Side-chain swaps in an antibody Fv designed against TusB

Target, sulfurtransferase complex subunit TusB from Alteromonas: MLINITQAKLDTRQKTLITAALLHNATTSIVFSGDGAYAHVVEQAFLAECVSKSNAESVLHVHVIKEDATARGVTLSQAVNPLDYQGFAALTSTFNQMVTF

Starting Fv: VH: EVQLVESGGDLVKPGGSLKLSCAASGFTISDYYMSWVRQTPDKRLEWVATISRGGGSTYYPDSVKGRFTISRDNAKNTLYLQMSSLKSEDSAMYYCARTTFVMGVYFEYWGQGTLVTVSA VL: DIVMTQSPSSLTVTAGEKVTMSCTSSQSFAENKERSLYITWYQQKPGQPPKVLIYWLFLRASGVPDRFTGSGSGTDFTLTISSVQAEDLAVYYCQNYYGRSWTFGGGTKLELK

Here is the predicted structure of the unmutated complex.
Amino acid sequence: MLINITQAKLDTRQKTLITAALLHNATTSIVFSGDGAYAHVVEQAFLAECVSKSNAESVLHVHVIKEDATARGVTLSQAVNPLDYQGFAALTSTFNQMVTF
Amino acid sequence: EVQLVESGGDLVKPGGSLKLSCAASGFTISDYYMSWVRQTPDKRLEWVATISRGGGSTYYPDSVKGRFTISRDNAKNTLYLQMSSLKSEDSAMYYCARTTFVMGVYFEYWGQGTLVTVSA
Amino acid sequence: DIVMTQSPSSLTVTAGEKVTMSCTSSQSFAENKERSLYITWYQQKPGQPPKVLIYWLFLRASGVPDRFTGSGSGTDFTLTISSVQAEDLAVYYCQNYYGRSWTFGGGTKLELK
Repeated sequence: MLINITQAKLDTRQKTLITAALLHNATTSIVFSGDGAYAHVVEQAFLAECVSKSNAESVLHVHVIKEDATARGVTLSQAVNPLDYQGFAALTSTFNQMVTF
Repeated sequence: EVQLVESGGDLVKPGGSLKLSCAASGFTISDYYMSWVRQTPDKRLEWVATISRGGGSTYYPDSVKGRFTISRDNAKNTLYLQMSSLKSEDSAMYYCARTTFVMGVYFEYWGQGTLVTVSA
Repeated sequence: DIVMTQSPSSLTVTAGEKVTMSCTSSQSFAENKERSLYITWYQQKPGQPPKVLIYWLFLRASGVPDRFTGSGSGTDFTLTISSVQAEDLAVYYCQNYYGRSWTFGGGTKLELK
């Protein structure tokens, strides 16, 4: 499952949805795009908790769109994998399911 | 700097036993899955064992299941491989590897290896 | 259960040439495309351990030059070197992760004339 986060902050419902995706999918990718570039910093404690739960049965990957972070002056954390727009397009073509917040 | 140093490789007879060790430095192994991967004389790579962060789960291919036991001592930052009922096909360079599930599922750092030779 | 078959087993090329090597899986990932994201490529130079080159199907590991590209889908995965350099002499291995198991291809040895 691919989760595209375009908002600068996550509410409790959205965090619950992400946690449920980790429990029910062998692979979950989170990508922060647009204003979501702020969210990977704002929500870093929640993301660290999610990353700590990644295991052999449920793998989590976290990405941020490099151009969107640069445009907003956001410094990338070491916990995320930067993608360019070409990499984002490749990622979206790889997943059968995508949810956008 | 991440470093992995394997030791305990030796010449052993078929049916023998051997315990390999891997000393980790530059990171805390309790944060990571750890694995053993071997390279046979024909240069083929084969995954041998993986252990979860706390040691609660272990995984093996059928070729070594029941004969090899992976373990860890997180307080000593050390990984182990107990090998028993050794066969000639177990002859290989044994690598210790840090295993990641965060940015893919692969062996991100490897040691220099320790050589195991099983011969009559 | 999944076998990874690499071809060719060896290549001899001239520096600056484009090189493509392949890795074929015994099972198709077409119905579950995210499984192809667990394709990893390693480079092993003589006397050294393997080193990760490409992970997540197409992402370069830290310090890996832009000349290295990973791609593929279904059963067929490729590593491309756009302009081979002398330091690229190595054996290249693909690796798959599936069902809590890691499986490697047999390797492709790259040599320069």

The site on TusB comprised the Ser54–Glu57 loop, strand residues Thr27, Val59–His63 and Asn81, and a helix carrying Ala90, Leu91 and Thr94. VH lay mainly against the loop and strands, while VL also reached the helix. Numbering runs sequentially along each chain, and residues without a VH or VL label belong to TusB. All structures and outcomes were computed, and none was tested by experiment. Each variant was built on, and compared with, the best design so far, called the working design.

Swapping VH phenylalanine 101 to tyrosine reduced predicted binding. The phenyl ring in CDR-H3 had rested against Asn55, Ala56 and Val59. The variant had no reliable placement on TusB, so the added hydroxyl may have been hard to accommodate there.

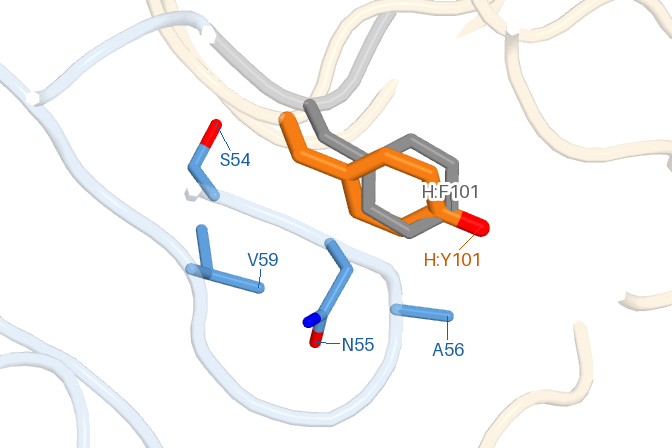
VH phenylalanine 101 to tyrosine beside Asn55, Ala56 and Val59, with the old side chain gray, the new one orange and the target blue. These views use one predicted model apiece and draw its polar contacts as dashes; the discussion ignores those that don't recur across predictions.

With VH methionine 103 changed to asparagine, predicted binding improved. Methionine had only leaned on Asn81. Asparagine hydrogen-bonded to Asn81 and the Val62 backbone and touched His61, while the backbones of VH Asn103 and VH Phe101 both bonded to Leu60. A few contacts went, including the VH Val102 bond to His61, but a short amide seemed well matched to the strands' polar groups. This became the working design.

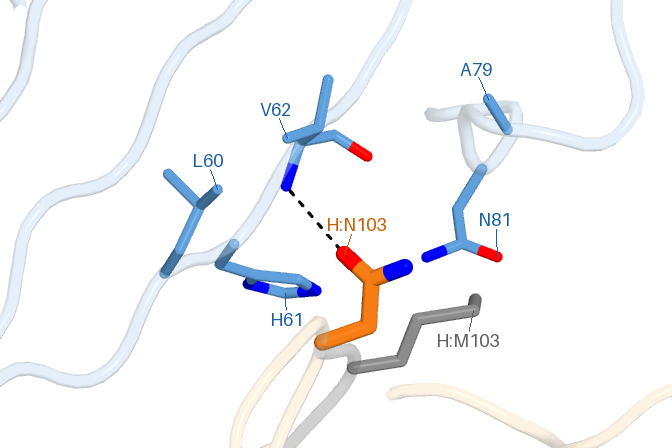
VH methionine 103 to asparagine, with Leu60, His61, Val62 and Asn81.

A variant combining VH arginine 53 to serine, VH phenylalanine 101 to proline and VH asparagine 103 to lysine was far inferior by the score. Its position on TusB was uncertain. Serine probably could not replace arginine's bonds to Val51, Ser52 and Ser54, proline has no backbone NH to donate, and lysine lacks asparagine's side-chain amide. Any of these could have contributed.

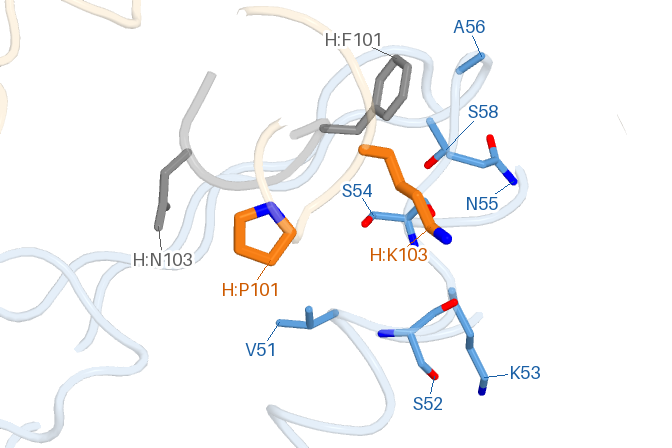
VH asparagine 103 to lysine and phenylalanine 101 to proline, overlaid on the earlier design's pose near Val51–Ala56.

Predicted binding fell with VH arginine 53 to tyrosine, VH phenylalanine 101 to isoleucine and VL leucine 37 to glutamine. VH Tyr53 kept only the bond to the Ser54 backbone, VH Ile101 touched Ser54 and Asn55 without bonding to Leu60, and VL Gln37 gave up leucine's contact with Thr94 and Phe95. VH Asn103 also lost its Asn81 bond. New bonds to Ala56 and His61 evidently did not compensate.

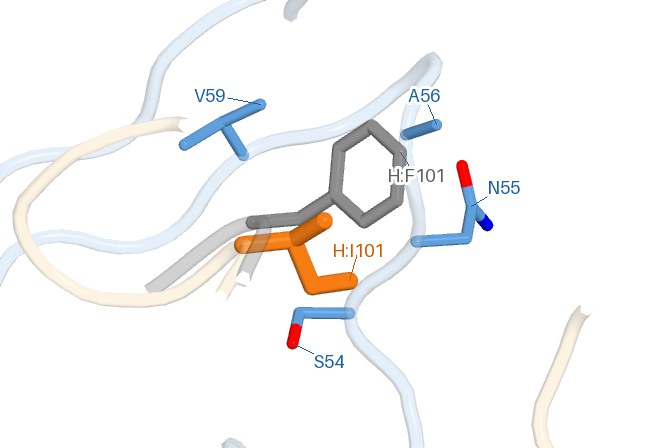
VH phenylalanine 101 to isoleucine, with Ser54, Asn55, Ala56 and Val59.

VL glutamate 34 to tyrosine, on its own, was inferior by the score. This CDR-L1 position traded contact with Phe95 for Thr27 and Thr94, and VL Arg100 stopped packing against Glu57. These small shifts did not clearly explain the result.

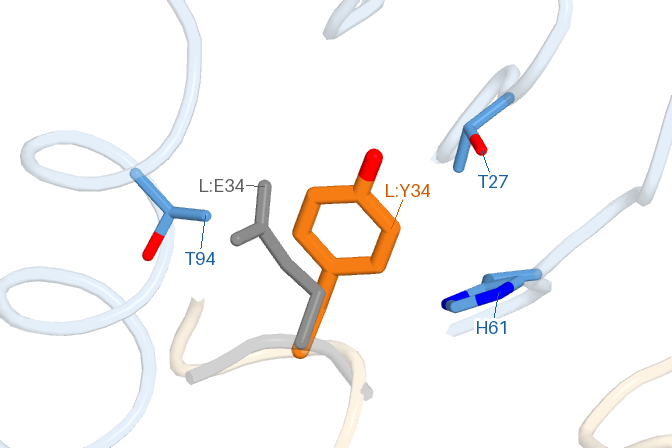
VL glutamate 34 to tyrosine near Thr27, His61 and Thr94, with the old binder overlaid on the new pose.

Together, VH tyrosine 33 to serine, VH phenylalanine 101 to tyrosine and VH asparagine 103 to methionine sharply reduced predicted binding. No dependable complex emerged. The variant removed a ring that had lain on Asn55, repeated an unfavorable swap and undid a favorable one, leaving the cost of the serine unknown.

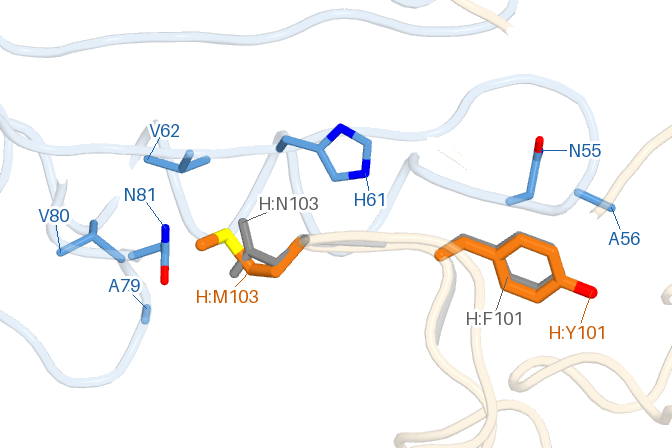
VH asparagine 103 to methionine and phenylalanine 101 to tyrosine, with Asn55, Ala56, His61, Val62 and Asn81.

Another variant took VL tyrosine 38 to phenylalanine, VL leucine 59 to isoleucine and VL arginine 100 to phenylalanine, and predicted binding was greatly reduced. It could not be placed with confidence. VL Tyr38 had hydrogen-bonded to Ala26 and Thr27, VL Leu59 had touched His63, and VL Arg100 had formed a salt bridge with Glu57. Losing both a hydroxyl and a charge was a plausible cause.

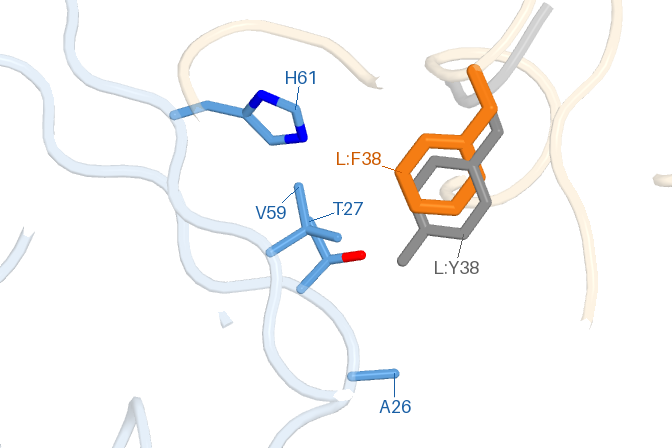
VL tyrosine 38 to phenylalanine, with Ala26, Thr27, Val59 and His61.

VH arginine 53 to lysine, VL tyrosine 38 to glycine and VL glycine 99 to aspartate made a variant inferior by the score. Lysine kept the charge but bonded only to the Ser52 backbone, consistent with having fewer donor groups than arginine. Glycine abandoned tyrosine's contacts with Ala26, Thr27 and Val59. VL position 99 had no stable contact before or after.

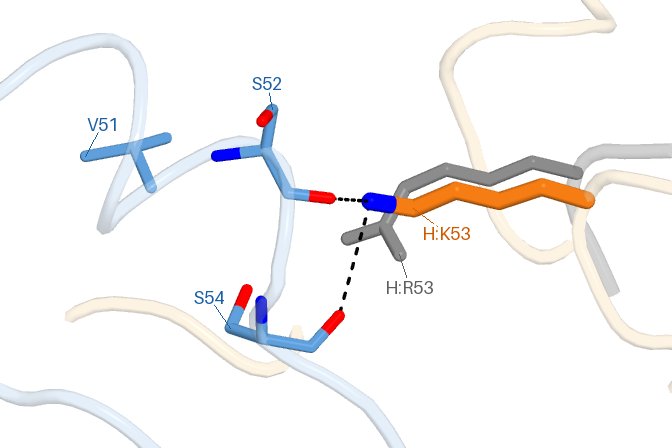
VH arginine 53 to lysine, with Val51, Ser52 and Ser54.

Predicted binding dropped steeply after VH tyrosine 33 to phenylalanine, VH valine 102 to proline and VL leucine 59 to asparagine. The old side chains had touched Asn55, Val51 and His63, respectively, and the variant found no convincing pose. Proline may have distorted CDR-H3 beside VH Asn103, though its effect was not isolated.

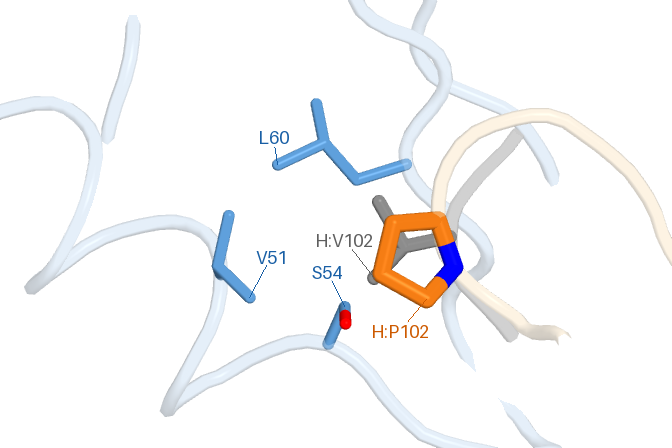
VH valine 102 to proline, with Val51, Ser54 and Leu60.

The combination of VH threonine 100 to asparagine, VH phenylalanine 101 to valine and VL glycine 99 to arginine greatly improved predicted binding. Only VH Val101 held steady contact with TusB, staying against Asn55 and Ala56 while its backbone bonded to Ser54 instead of Leu60. VH Tyr33 gained packing and a hydrogen bond at Ala56, and VL Tyr38 reached His61. A smaller side chain may have let the loops settle closer, but the other swaps could have shaped them indirectly. All three entered the working design.

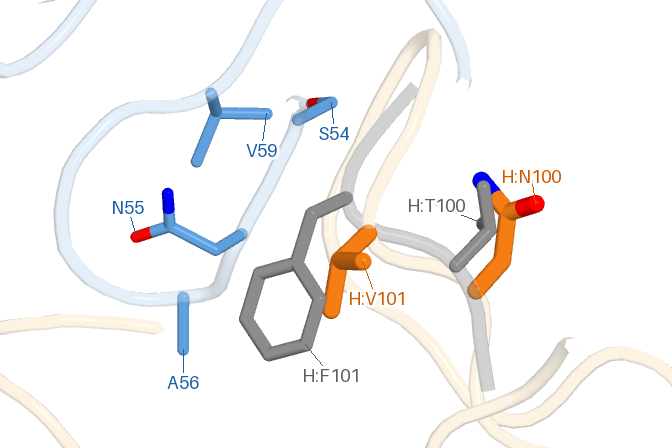
VH phenylalanine 101 to valine and threonine 100 to asparagine, with Ser54, Asn55, Ala56 and Val59.

VH threonine 99 to valine, VL tyrosine 55 to proline and VL tyrosine 98 to glutamine gave a variant superior by the score. None of the new residues touched TusB consistently. The framework proline gave up tyrosine's bond to Asn81, and VH Gly104 lost its bond to His61. However, VH Asn103 gained a bond to the Ala79 backbone and VL Trp56 packed against Leu91, suggesting an indirect benefit. These swaps were all carried forward.

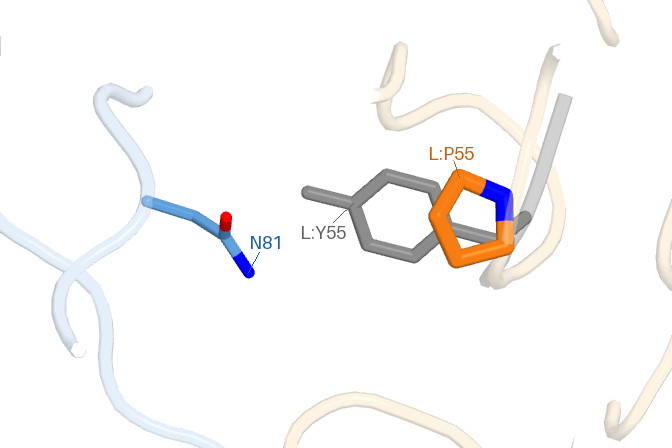
VL tyrosine 55 to proline, beside Asn81.

VL leucine 59 to serine left predicted binding essentially unchanged. Leucine's contact with Asn81 disappeared, as did VL Tyr38's packing on His61, while other residues picked up contacts with His61 and Gly87. This CDR-L2 side chain appeared to contribute little, and the working design kept leucine.

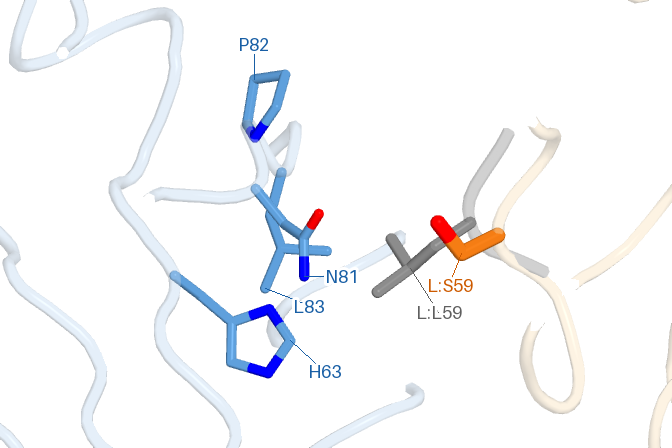
VL leucine 59 to serine, with His63, Asn81, Pro82 and Leu83.

Changing VH asparagine 103 to methionine, this time alone, was far inferior by the score. Methionine kept the backbone bond to Leu60 and lay across His61, Val62, His63 and Asn81, but the hydrogen bonds to Val62, Ala79 and Asn81 vanished. Broader packing apparently could not replace the amide's polar contacts.

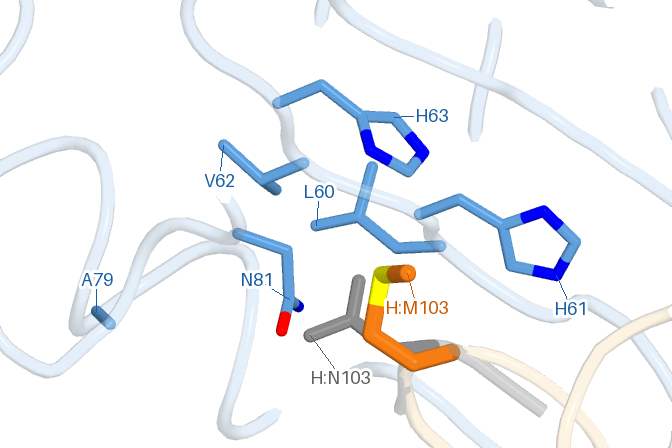
VH asparagine 103 to methionine, with Leu60–His63, Ala79 and Asn81.

With VH tyrosine 59 to tryptophan, VH glycine 104 to leucine and VL glutamate 34 to proline, predicted binding was much reduced. The old residues had only grazed TusB, yet the variant had no trustworthy pose, so lost contacts explained little. Added bulk near Glu57, Val59 and His61, or a stiffened CDR-L1, might have disturbed the fit.

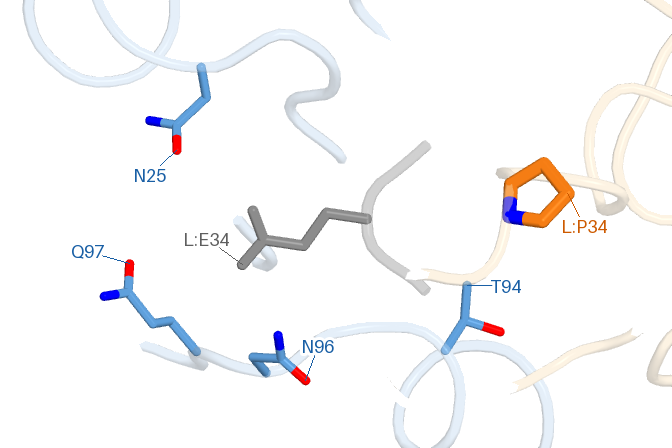
VL glutamate 34 to proline, overlaid on the earlier design's pose near Asn25, Thr94, Asn96 and Gln97.

VH valine 102 to threonine, VL glutamate 34 to serine and VL tyrosine 38 to threonine caused a large fall in predicted binding. VH Thr102 exchanged packing on Val51 for a Ser54 bond and contact with Leu60, while VL Ser34 stayed peripheral. VL Thr38, presumably too short, lost all of tyrosine's contacts with Thr27, Val59 and His61. The bonds from VH Val101 to Ser54 and VH Asn103 to Asn81 also went.

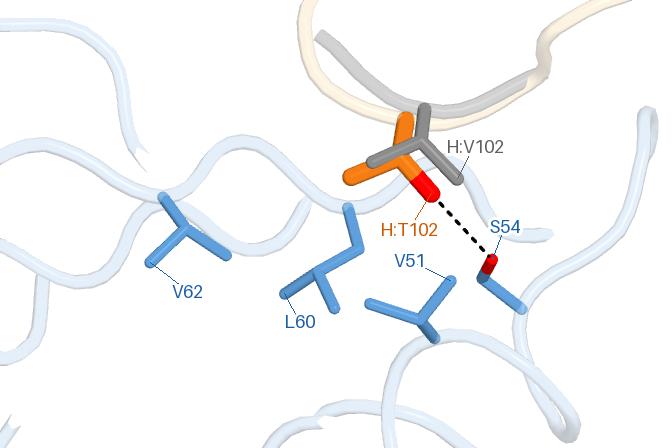
VH valine 102 to threonine, with Val51, Ser54, Leu60 and Val62.

The best design overall had a confidently modelled interface and was far superior to the start by the score. It carried VH Val99, Asn100, Val101 and Asn103, with VL Pro55, Gln98 and Arg99.

Final Fv: VH: EVQLVESGGDLVKPGGSLKLSCAASGFTISDYYMSWVRQTPDKRLEWVATISRGGGSTYYPDSVKGRFTISRDNAKNTLYLQMSSLKSEDSAMYYCARVNVVNGVYFEYWGQGTLVTVSA VL: DIVMTQSPSSLTVTAGEKVTMSCTSSQSFAENKERSLYITWYQQKPGQPPKVLIPWLFLRASGVPDRFTGSGSGTDFTLTISSVQAEDLAVYYCQNYQRRSWTFGGGTKLELK

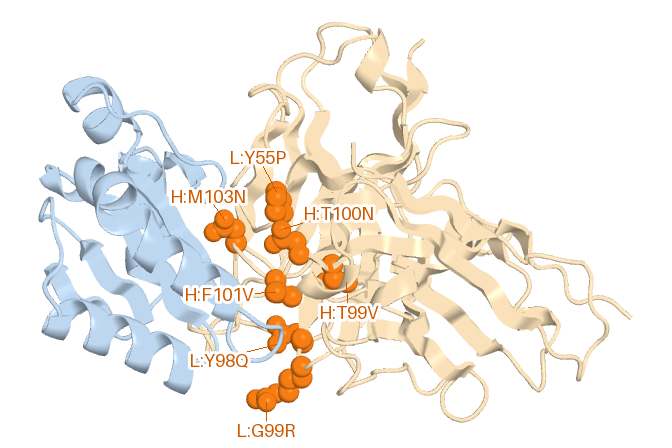
The whole final complex, with TusB pale blue, the Fv pale orange and side chains that differ from the start as orange spheres.

The predictions favored, most clearly, a short amide at VH 103, bonding to Asn81 and the backbones of Val62 and Ala79 while its own backbone paired with Leu60. Beside it they favored compact hydrophobic residues, with VH Val101 at Asn55 and VH Val102 on Val51. Around the target loop, the preferred design used VH Arg53 to bond to Ser54, VH Tyr33 against Asn55 and Ala56, and a positive charge at VL 100 opposite Glu57. VL Tyr38 offered both ring and hydroxyl to Thr27, Val59 and His61, while VL Leu37 and VL Trp56 supplied hydrophobic contact with Thr94 and Leu91. Those preferences outside VH 103 rested on combined swaps or modelled contacts and were less certain.

Single swaps argued against methionine at VH 103 and tyrosine at VH 101 or VL 34, whereas VL 59 tolerated serine. Combined swaps suggested also avoiding proline at VH 101 or 102, bulk at VH 104, and replacements for VH Arg53 or VL Tyr38 that give up their hydrogen bonds.